Mutations in a minibinder against RuvA

The target is the Holliday junction branch migration complex subunit RuvA from a Chloroflexota bacterium.

Target sequence: MIAGIRGTLVGQSLDAVLVEVGGVTLRIAVPTSTLARMPAIGEPVRLHTHLHVREDVLSLYGFADAAEREMFDTLLTVSGVGPRVAIGVLSAISVDQLRGAIASGNVQALTAVPGVGKKLAGRLVLELKGKVDAAAIAASTGVAAGGDAELAAALAGLGYTAAEVQEAIRSLPSDPGLTLEERIVLALRHFAG

Starting binder sequence: MSSIRREQRRELRELMSRIMKVAGDDEDALNLIVEIVESAPYMDEEEYKEAKEKLQKMLAKYQ

Co-folded model of the target and the binder:
Amino acid sequence: MIAGIRGTLVGQSLDAVLVEVGGVTLRIAVPTSTLARMPAIGEPVRLHTHLHVREDVLSLYGFADAAEREMFDTLLTVSGVGPRVAIGVLSAISVDQLRGAIASGNVQALTAVPGVGKKLAGRLVLELKGKVDAAAIAASTGVAAGGDAELAAALAGLGYTAAEVQEAIRSLPSDPGLTLEERIVLALRHFAG
Amino acid sequence: MSSIRREQRRELRELMSRIMKVAGDDEDALNLIVEIVESAPYMDEEEYKEAKEKLQKMLAKYQ
């Protein structure tokens, strides 16, 4: 894992920078906000990085500060969010704006990001905010922390009571392989009857 | 936090329950319901109206 790079800026394009380190030139994909903060060509540069590894592809992503990299890593945990979408989000809105949108549930702010529709924006808010709300809901409903917490948050958003949420979760299989979508369907079947 | 009222949430729950009783494994119905449940914590008034209309149309298909 390459967590950071320090070297000489030797080039930039619309979506990446070239950083030379000891005779090696690294191509590092960056958000447009990071690109705007680059020094002049030939100057020292430091980036916080994430190495993305696929079968035959190594891609290096870079950020001007640790907060952007941490948010990039967090965004990658959400279903349907890959590196391109995560870079797009960080190019369109600041880390502070993204945190505020998640905390306040402002899905509409996220739909302004190219490639982020209402469903993905809702998933971003639900999954990222749900981890904090899950602890509070678990305390109030008796639901253990973990995967059921996002389900509990979604059902509470529809106005189901803590008792109803607890009953629905108890009715679910304990299969850790079930997606949130699958658990939603099962919970609603329980409520229907 | 969602801006829709308690009565509006109840209407969505009732419509979804009715669909769940008749839709079985209809993927279009299940996908619509999942989409609405995932958006519900943060749904605004306009999104509520759209969701209600889509649910009513889906239910009407089952007559």

All structures and binding outcomes described here come from computation, and none has been measured.

Step 1. R9Q replaces Arg9 in the binder's first helix, which hydrogen bonds to the backbone of target Gly157 and rests against Leu158. The binder bearing R9Q is predicted to perform like the starting design. Glutamine preserves both interactions, suggesting that they need a hydrogen bond donor of sufficient reach more than a positive charge. Arg9 is retained.

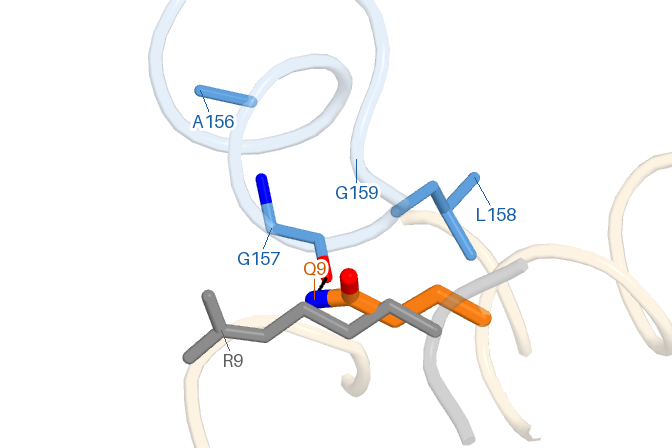
R9Q beside target Gly157 and Leu158, with the old side chain gray, the new one orange and target residues blue. Only one of the repeated predictions is pictured each time, with dashes for its possible hydrogen bonds; the text follows the consensus of the predictions, so the two can differ.

Step 2. E50R reverses the charge of Glu50, a residue of the binder's third helix with no persistent target contact. The computed binding call is no change. Arginine also finds no lasting partner, which probably explains why the charge matters so little. Glu50 stays.

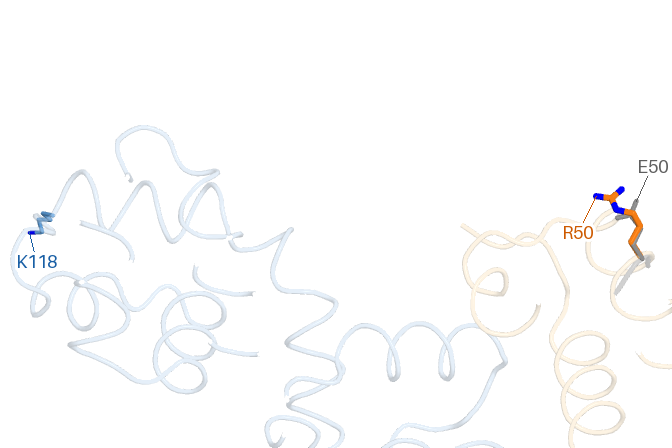
E50R, shown with target Lys118.

Step 3. E47D shortens Glu47 in the third helix, which lies against target Lys118 and forms a salt bridge with it. Predicted recognition of the target equals that of the starting design. Aspartate gives up the packing but keeps the salt bridge, so either acid appears adequate. The mutation is not adopted.

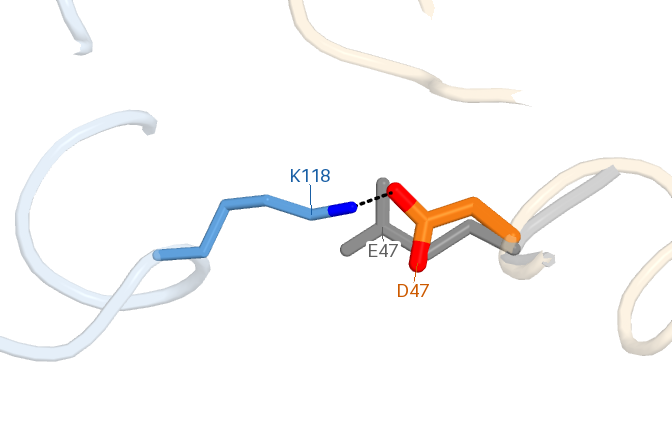
E47D and target Lys118, with the old binder laid onto the new pose.

Step 4. P41F replaces Pro41 in the binder's second helix, where it packs against target Leu126 and Ala154. The variant is expected to bind about as well as the starting design. Phenylalanine only grazes Lys129 and Gly157, and its ring seems to find no surface that rewards the added bulk. Pro41 remains.

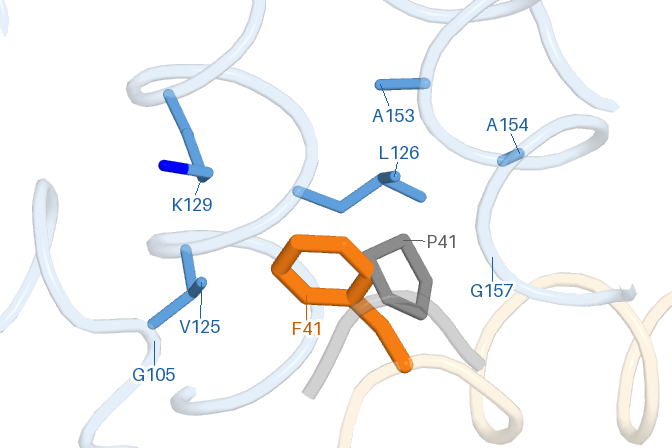
P41F amid target Leu126, Lys129, Ala154 and Gly157.

Step 5. V37Y puts tyrosine in place of Val37, which contacts target Leu158 and Ile184 from the second helix. The predicted call is a large loss. The variant cannot be placed reliably on the target, so its contacts are unknown. A large ring with a hydroxyl plausibly fits poorly in the hydrophobic space that valine occupies. The mutation is discarded.

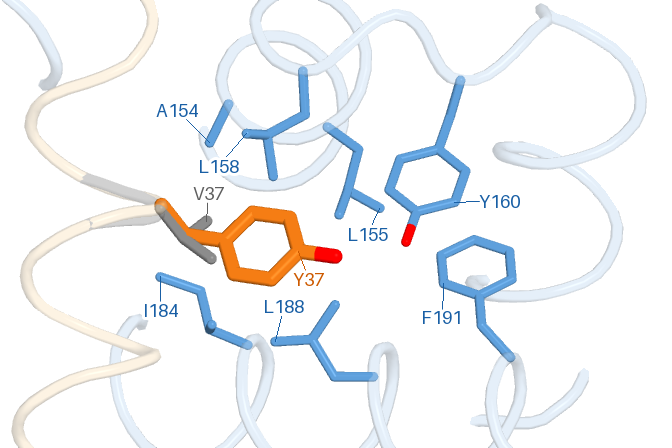
V37Y laid onto the earlier design's pose, near target Ala154, Leu158, Ile184 and Leu188.

Step 6. E38Y replaces Glu38 in the second helix, which forms a salt bridge with target Arg123 and touches Leu126 and Ile184, but also sits near the like charge of Glu181. Modelled recognition improves over the starting design. Tyrosine lies against Lys119, Gly122, Arg123, Leu126, Leu180, Glu181 and Ile184, and hydrogen bonds to Glu181. Elsewhere, binder Glu35 reaches Lys118 and Pro41 reaches Gly157, while binder Val34 loses Ile184 and Lys54 approaches the like charge of Lys118. Relief of the repulsion with Glu181 is a likely cause, perhaps aided by the broader packing. This variant becomes the best design so far.

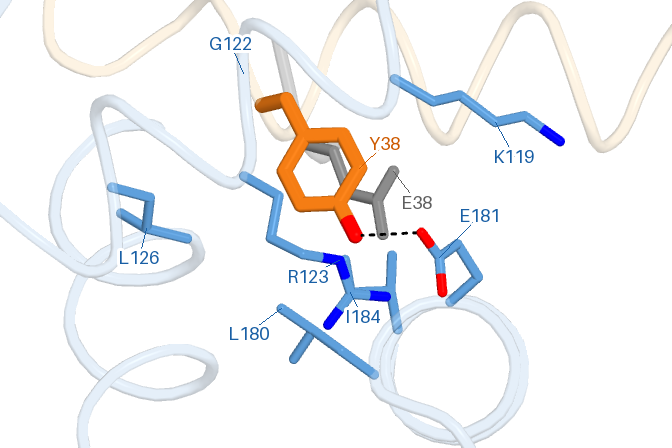
E38Y among target Arg123, Leu126, Leu180, Glu181 and Ile184.

Step 7. L30Y replaces Leu30, which packs against target Val185 from the second helix. The binder bearing L30Y is predicted to underperform the best design so far by a wide margin. No dependable binding arrangement emerges. One possibility is that the rigid, partly polar tyrosine cannot settle against Val185 as leucine does. Leu30 is kept.

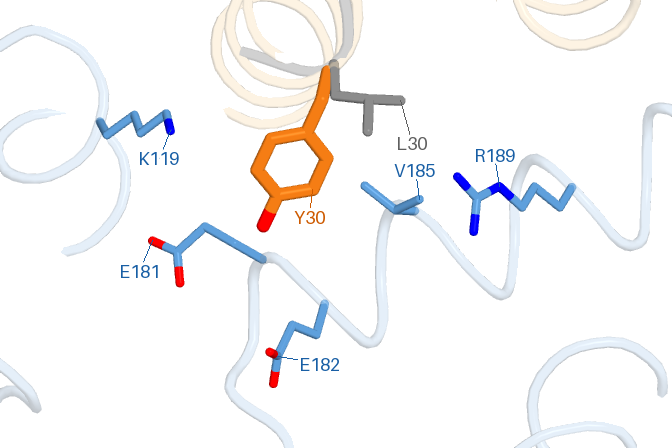
L30Y laid onto the earlier design's pose, near target Glu182, Val185 and Arg189.

Step 8. N31D places a negative charge at Asn31, a second-helix residue that only brushes target Lys119. The computed call is no change. Aspartate does form a salt bridge with Lys119, but such pairs often yield little at a protein surface, where water competes for both charges. The mutation is not carried forward.

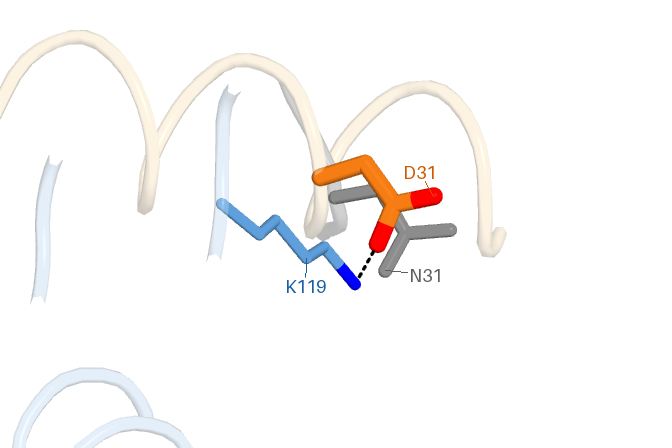
N31D beside target Lys119.

Step 9. R13K replaces Arg13 in the first helix, which hydrogen bonds to the backbone of target Leu158 and lies along Leu158, Gly159 and Tyr160. Predicted recognition is poorer than in the best design so far. Lysine still touches Leu158 and Tyr160 but loses the hydrogen bond and the Gly159 contact. Since the charge is unchanged, the reach and hydrogen bonding geometry of arginine's guanidinium group probably matter. Arg13 stays.

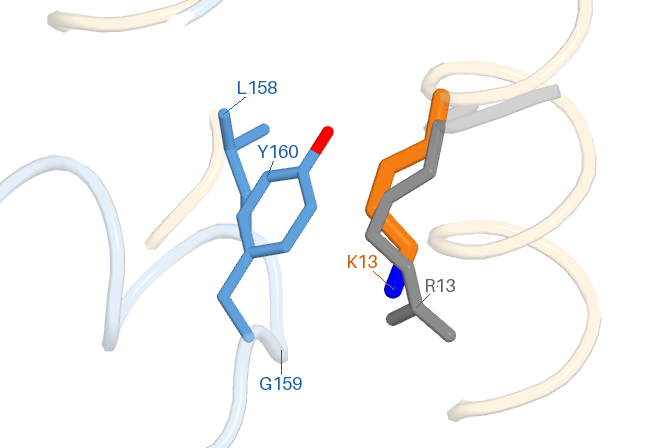
R13K against target Leu158, Gly159 and Tyr160.

Step 10. V37F introduces phenylalanine at Val37, the binder residue resting on target Leu158 and Ile184. The variant is expected to bind less well than the best design so far. The ring keeps those partners and adds Leu151, Ala154, Leu155 and Leu188, but binder Met16 loses its contact with Leu158. The bulk may disturb neighboring packing even without tyrosine's hydroxyl, so a wider set of contacts need not mean a better fit. The mutation is dropped.

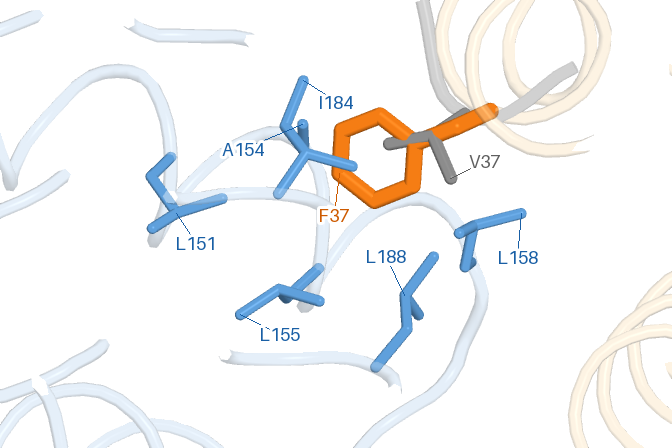
V37F among target Leu151, Ala154, Leu155, Leu158, Ile184 and Leu188.

Step 11. K49Q removes the charge of Lys49 in the third helix, which has no stable contact with the target. The predicted call is no change. Glutamine likewise stays clear of the target, consistent with a position outside the interface. Lys49 is retained.

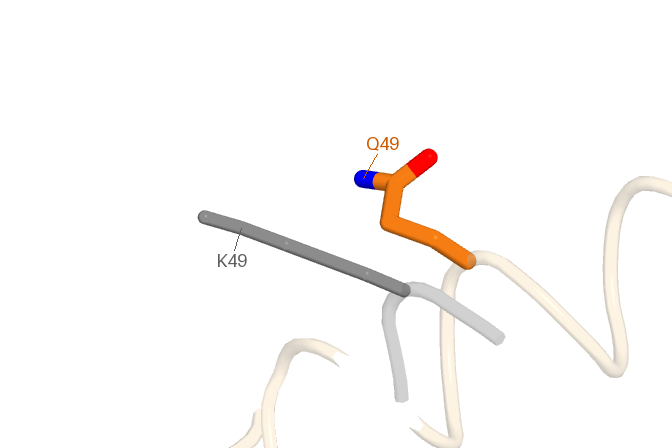
K49Q, with no target residue near enough to be drawn.

Step 12. V37E substitutes an acid for Val37, next to target Leu158 and Ile184. Modelled recognition is poorer than in the best design so far. Glutamate touches Ala154, Leu158, Ile184 and Leu188, none of which can compensate its charge. Binder Leu12, Ala40 and Pro41 pick up contacts, while Tyr38 loses both its packing and its hydrogen bond with Glu181. Burying a carboxylate probably adds to the cost of a longer side chain. Val37 stays.

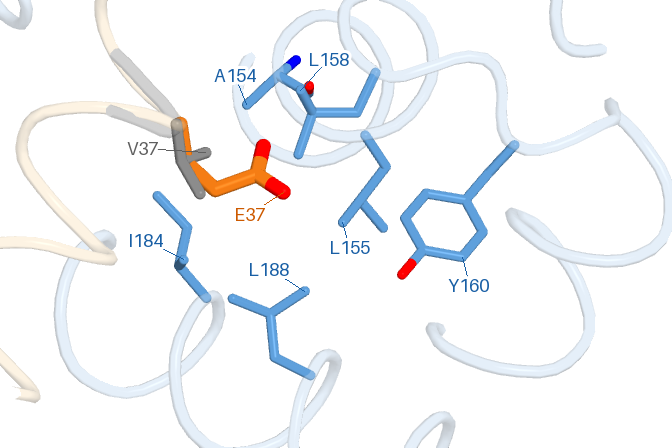
V37E among target Ala154, Leu158, Ile184 and Leu188.

Step 13. Y38L replaces Tyr38, which covers a broad target patch including Arg123, Leu126, Leu180 and Ile184 and hydrogen bonds to Glu181. The binder bearing Y38L is predicted to perform like the best design so far. Leucine touches only Leu180 and Ile184. Binder Val34 regains Ile184 and Pro41 regains Ala154, while Glu35 and Tyr42 shed contacts. The ring and its hydrogen bond thus seem dispensable, suggesting that the gain in step 6 comes largely from removing the acid. Tyr38 is carried on.

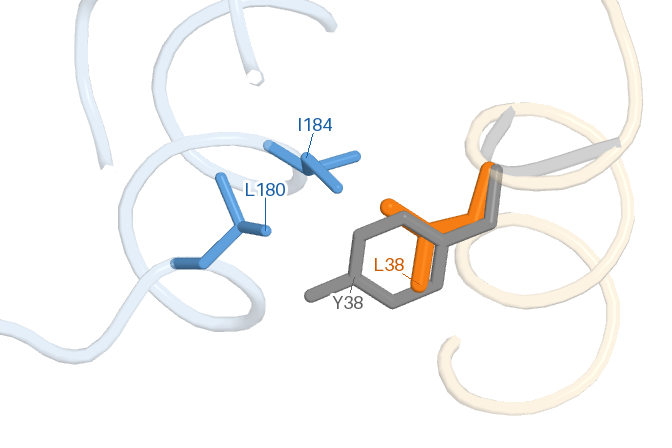
Y38L with target Leu180 and Ile184, the old binder laid onto the new pose.

Step 14. V37I adds a single carbon to Val37, where the binder meets target Leu158 and Ile184. The computed call is a loss. Isoleucine keeps both contacts and extends to Ala154 and Leu188, and binder Glu35 now touches Lys119. These contacts do not explain the result, but every substitution tried here is larger than valine and fares worse, which points to a tight size limit. The mutation is set aside.

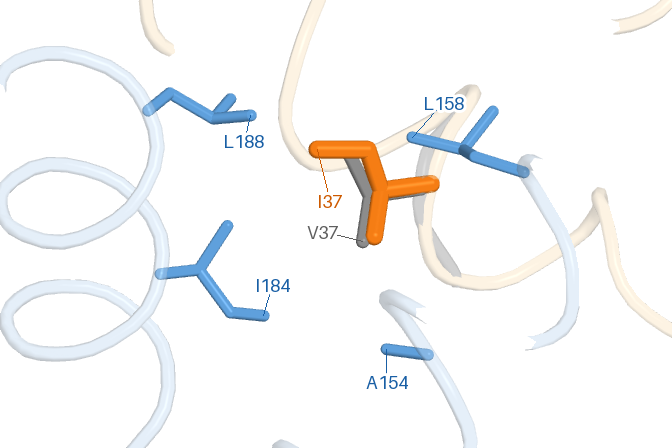
V37I among target Ala154, Leu158, Ile184 and Leu188.

Step 15. R9Q is tested again, now in the binder carrying Tyr38, where Arg9 still hydrogen bonds to the target Gly157 backbone and touches Leu158. Predicted recognition equals that of the best design so far. Glutamine keeps both interactions and adds Gly159. Binder Leu12 and Pro41 gain contacts, and Tyr38 loses its hydrogen bond to Glu181. Either donor again appears sufficient, and Arg9 remains.

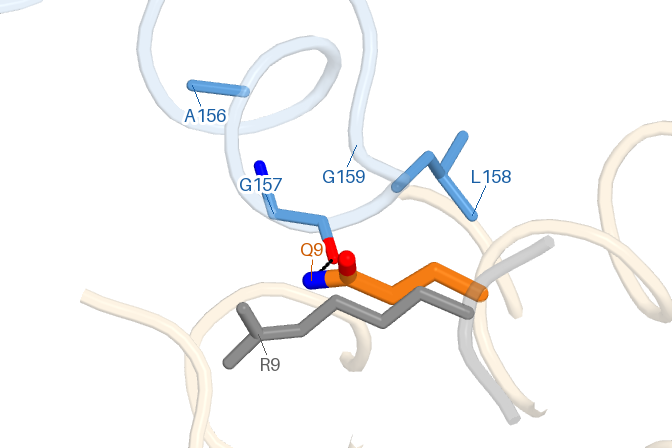
R9Q beside target Gly157, Leu158 and Gly159.

Step 16. P41R replaces Pro41, which in the current binder rests on target Gly157. The variant is predicted to outperform the best design so far. Arginine packs against Ile137, Ala153 and Gly157. Binder Arg13 gains a hydrogen bond to the Gly159 backbone and Tyr42 gains one to Asp133, while Tyr38 loses its bond to Glu181. Phenylalanine brings no gain here in the starting design, so arginine's flexible reach, or its charge near acidic target residues, may count for more than bulk. P41R joins E38Y in the best design so far.

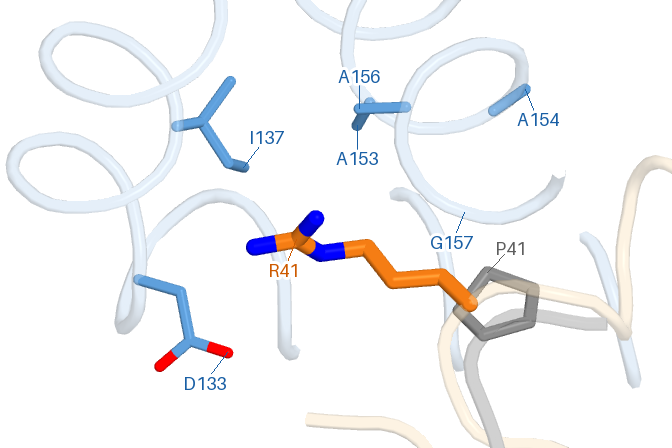
P41R near target Asp133, Ile137, Ala153 and Gly157.

Step 17. Y38K puts a positive charge in place of Tyr38, which lies against target Lys119, Gly122, Arg123, Leu126, Leu180, Glu181 and Ile184. The computed call is a gain. Lysine forms a salt bridge with Glu181 and packs on Ile184, and the binder shifts on the target. Binder Leu12 gains Leu158 and Val34 regains Ile184, while Arg13 loses its bond to Gly159, Glu35 leaves Lys118 and Arg41 leaves Gly157. The progression from acid through neutral residues to base suggests that complementing Glu181 is what matters, although the shift may contribute. The mutation is kept.

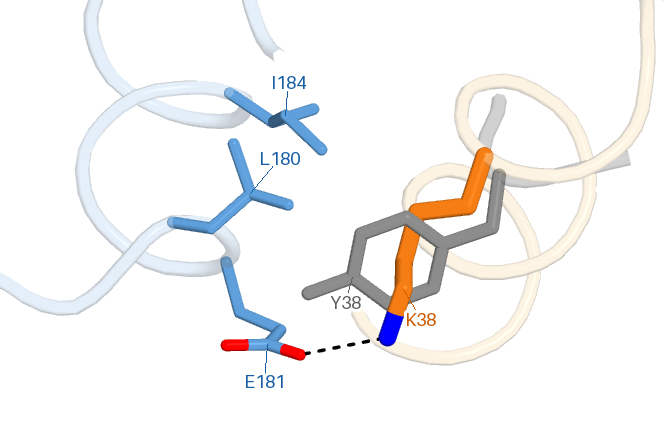
Y38K with target Leu180, Glu181 and Ile184, the old binder laid onto the new pose.

The best design overall differs from the start by E38K and P41R. It is predicted to bind far better, with a confidently modelled interface in which binder Arg41 now forms a salt bridge with target Glu150 and rests on Ala153.

Final binder sequence: MSSIRREQRRELRELMSRIMKVAGDDEDALNLIVEIVKSARYMDEEEYKEAKEKLQKMLAKYQ

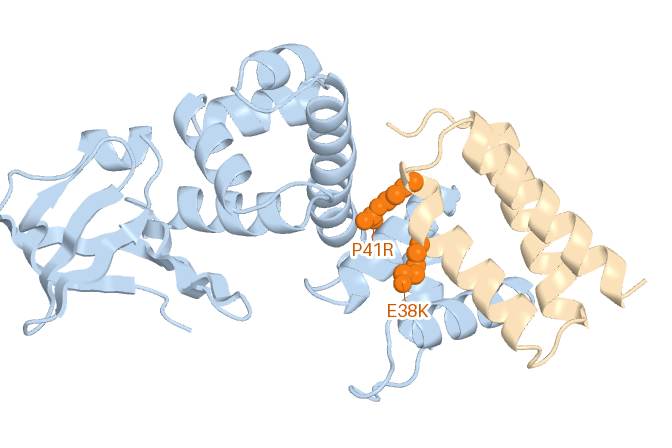
The final complex, with the target pale blue, the binder pale orange and the side chains changed by E38K and P41R as orange spheres.

The predictions favor a binder that covers the target's hydrophobic surface at Leu158, Ile184, Val185 and Leu188 with closely fitting aliphatic side chains. Valine is preferred at binder position 37 and leucine at 30, with Leu12, Met16, Met20, Val34 and Ala40 supplying untested packing around them. The target backbone at Gly157 and Leu158 takes hydrogen bond donors: arginine or glutamine at binder position 9, and arginine in preference to lysine at 13.

Around this core, the predictions favor lysine at binder position 38, facing target Glu181, and arginine at 41, facing Glu150. The salt bridge from binder Asp25 to target Arg189 is present in both the starting and final designs but is not tested, and the mutations at binder positions 31, 47, 49 and 50 make little predicted difference. The features to avoid are an acid at 38, tyrosine at 30, and a charged or larger residue in place of Val37.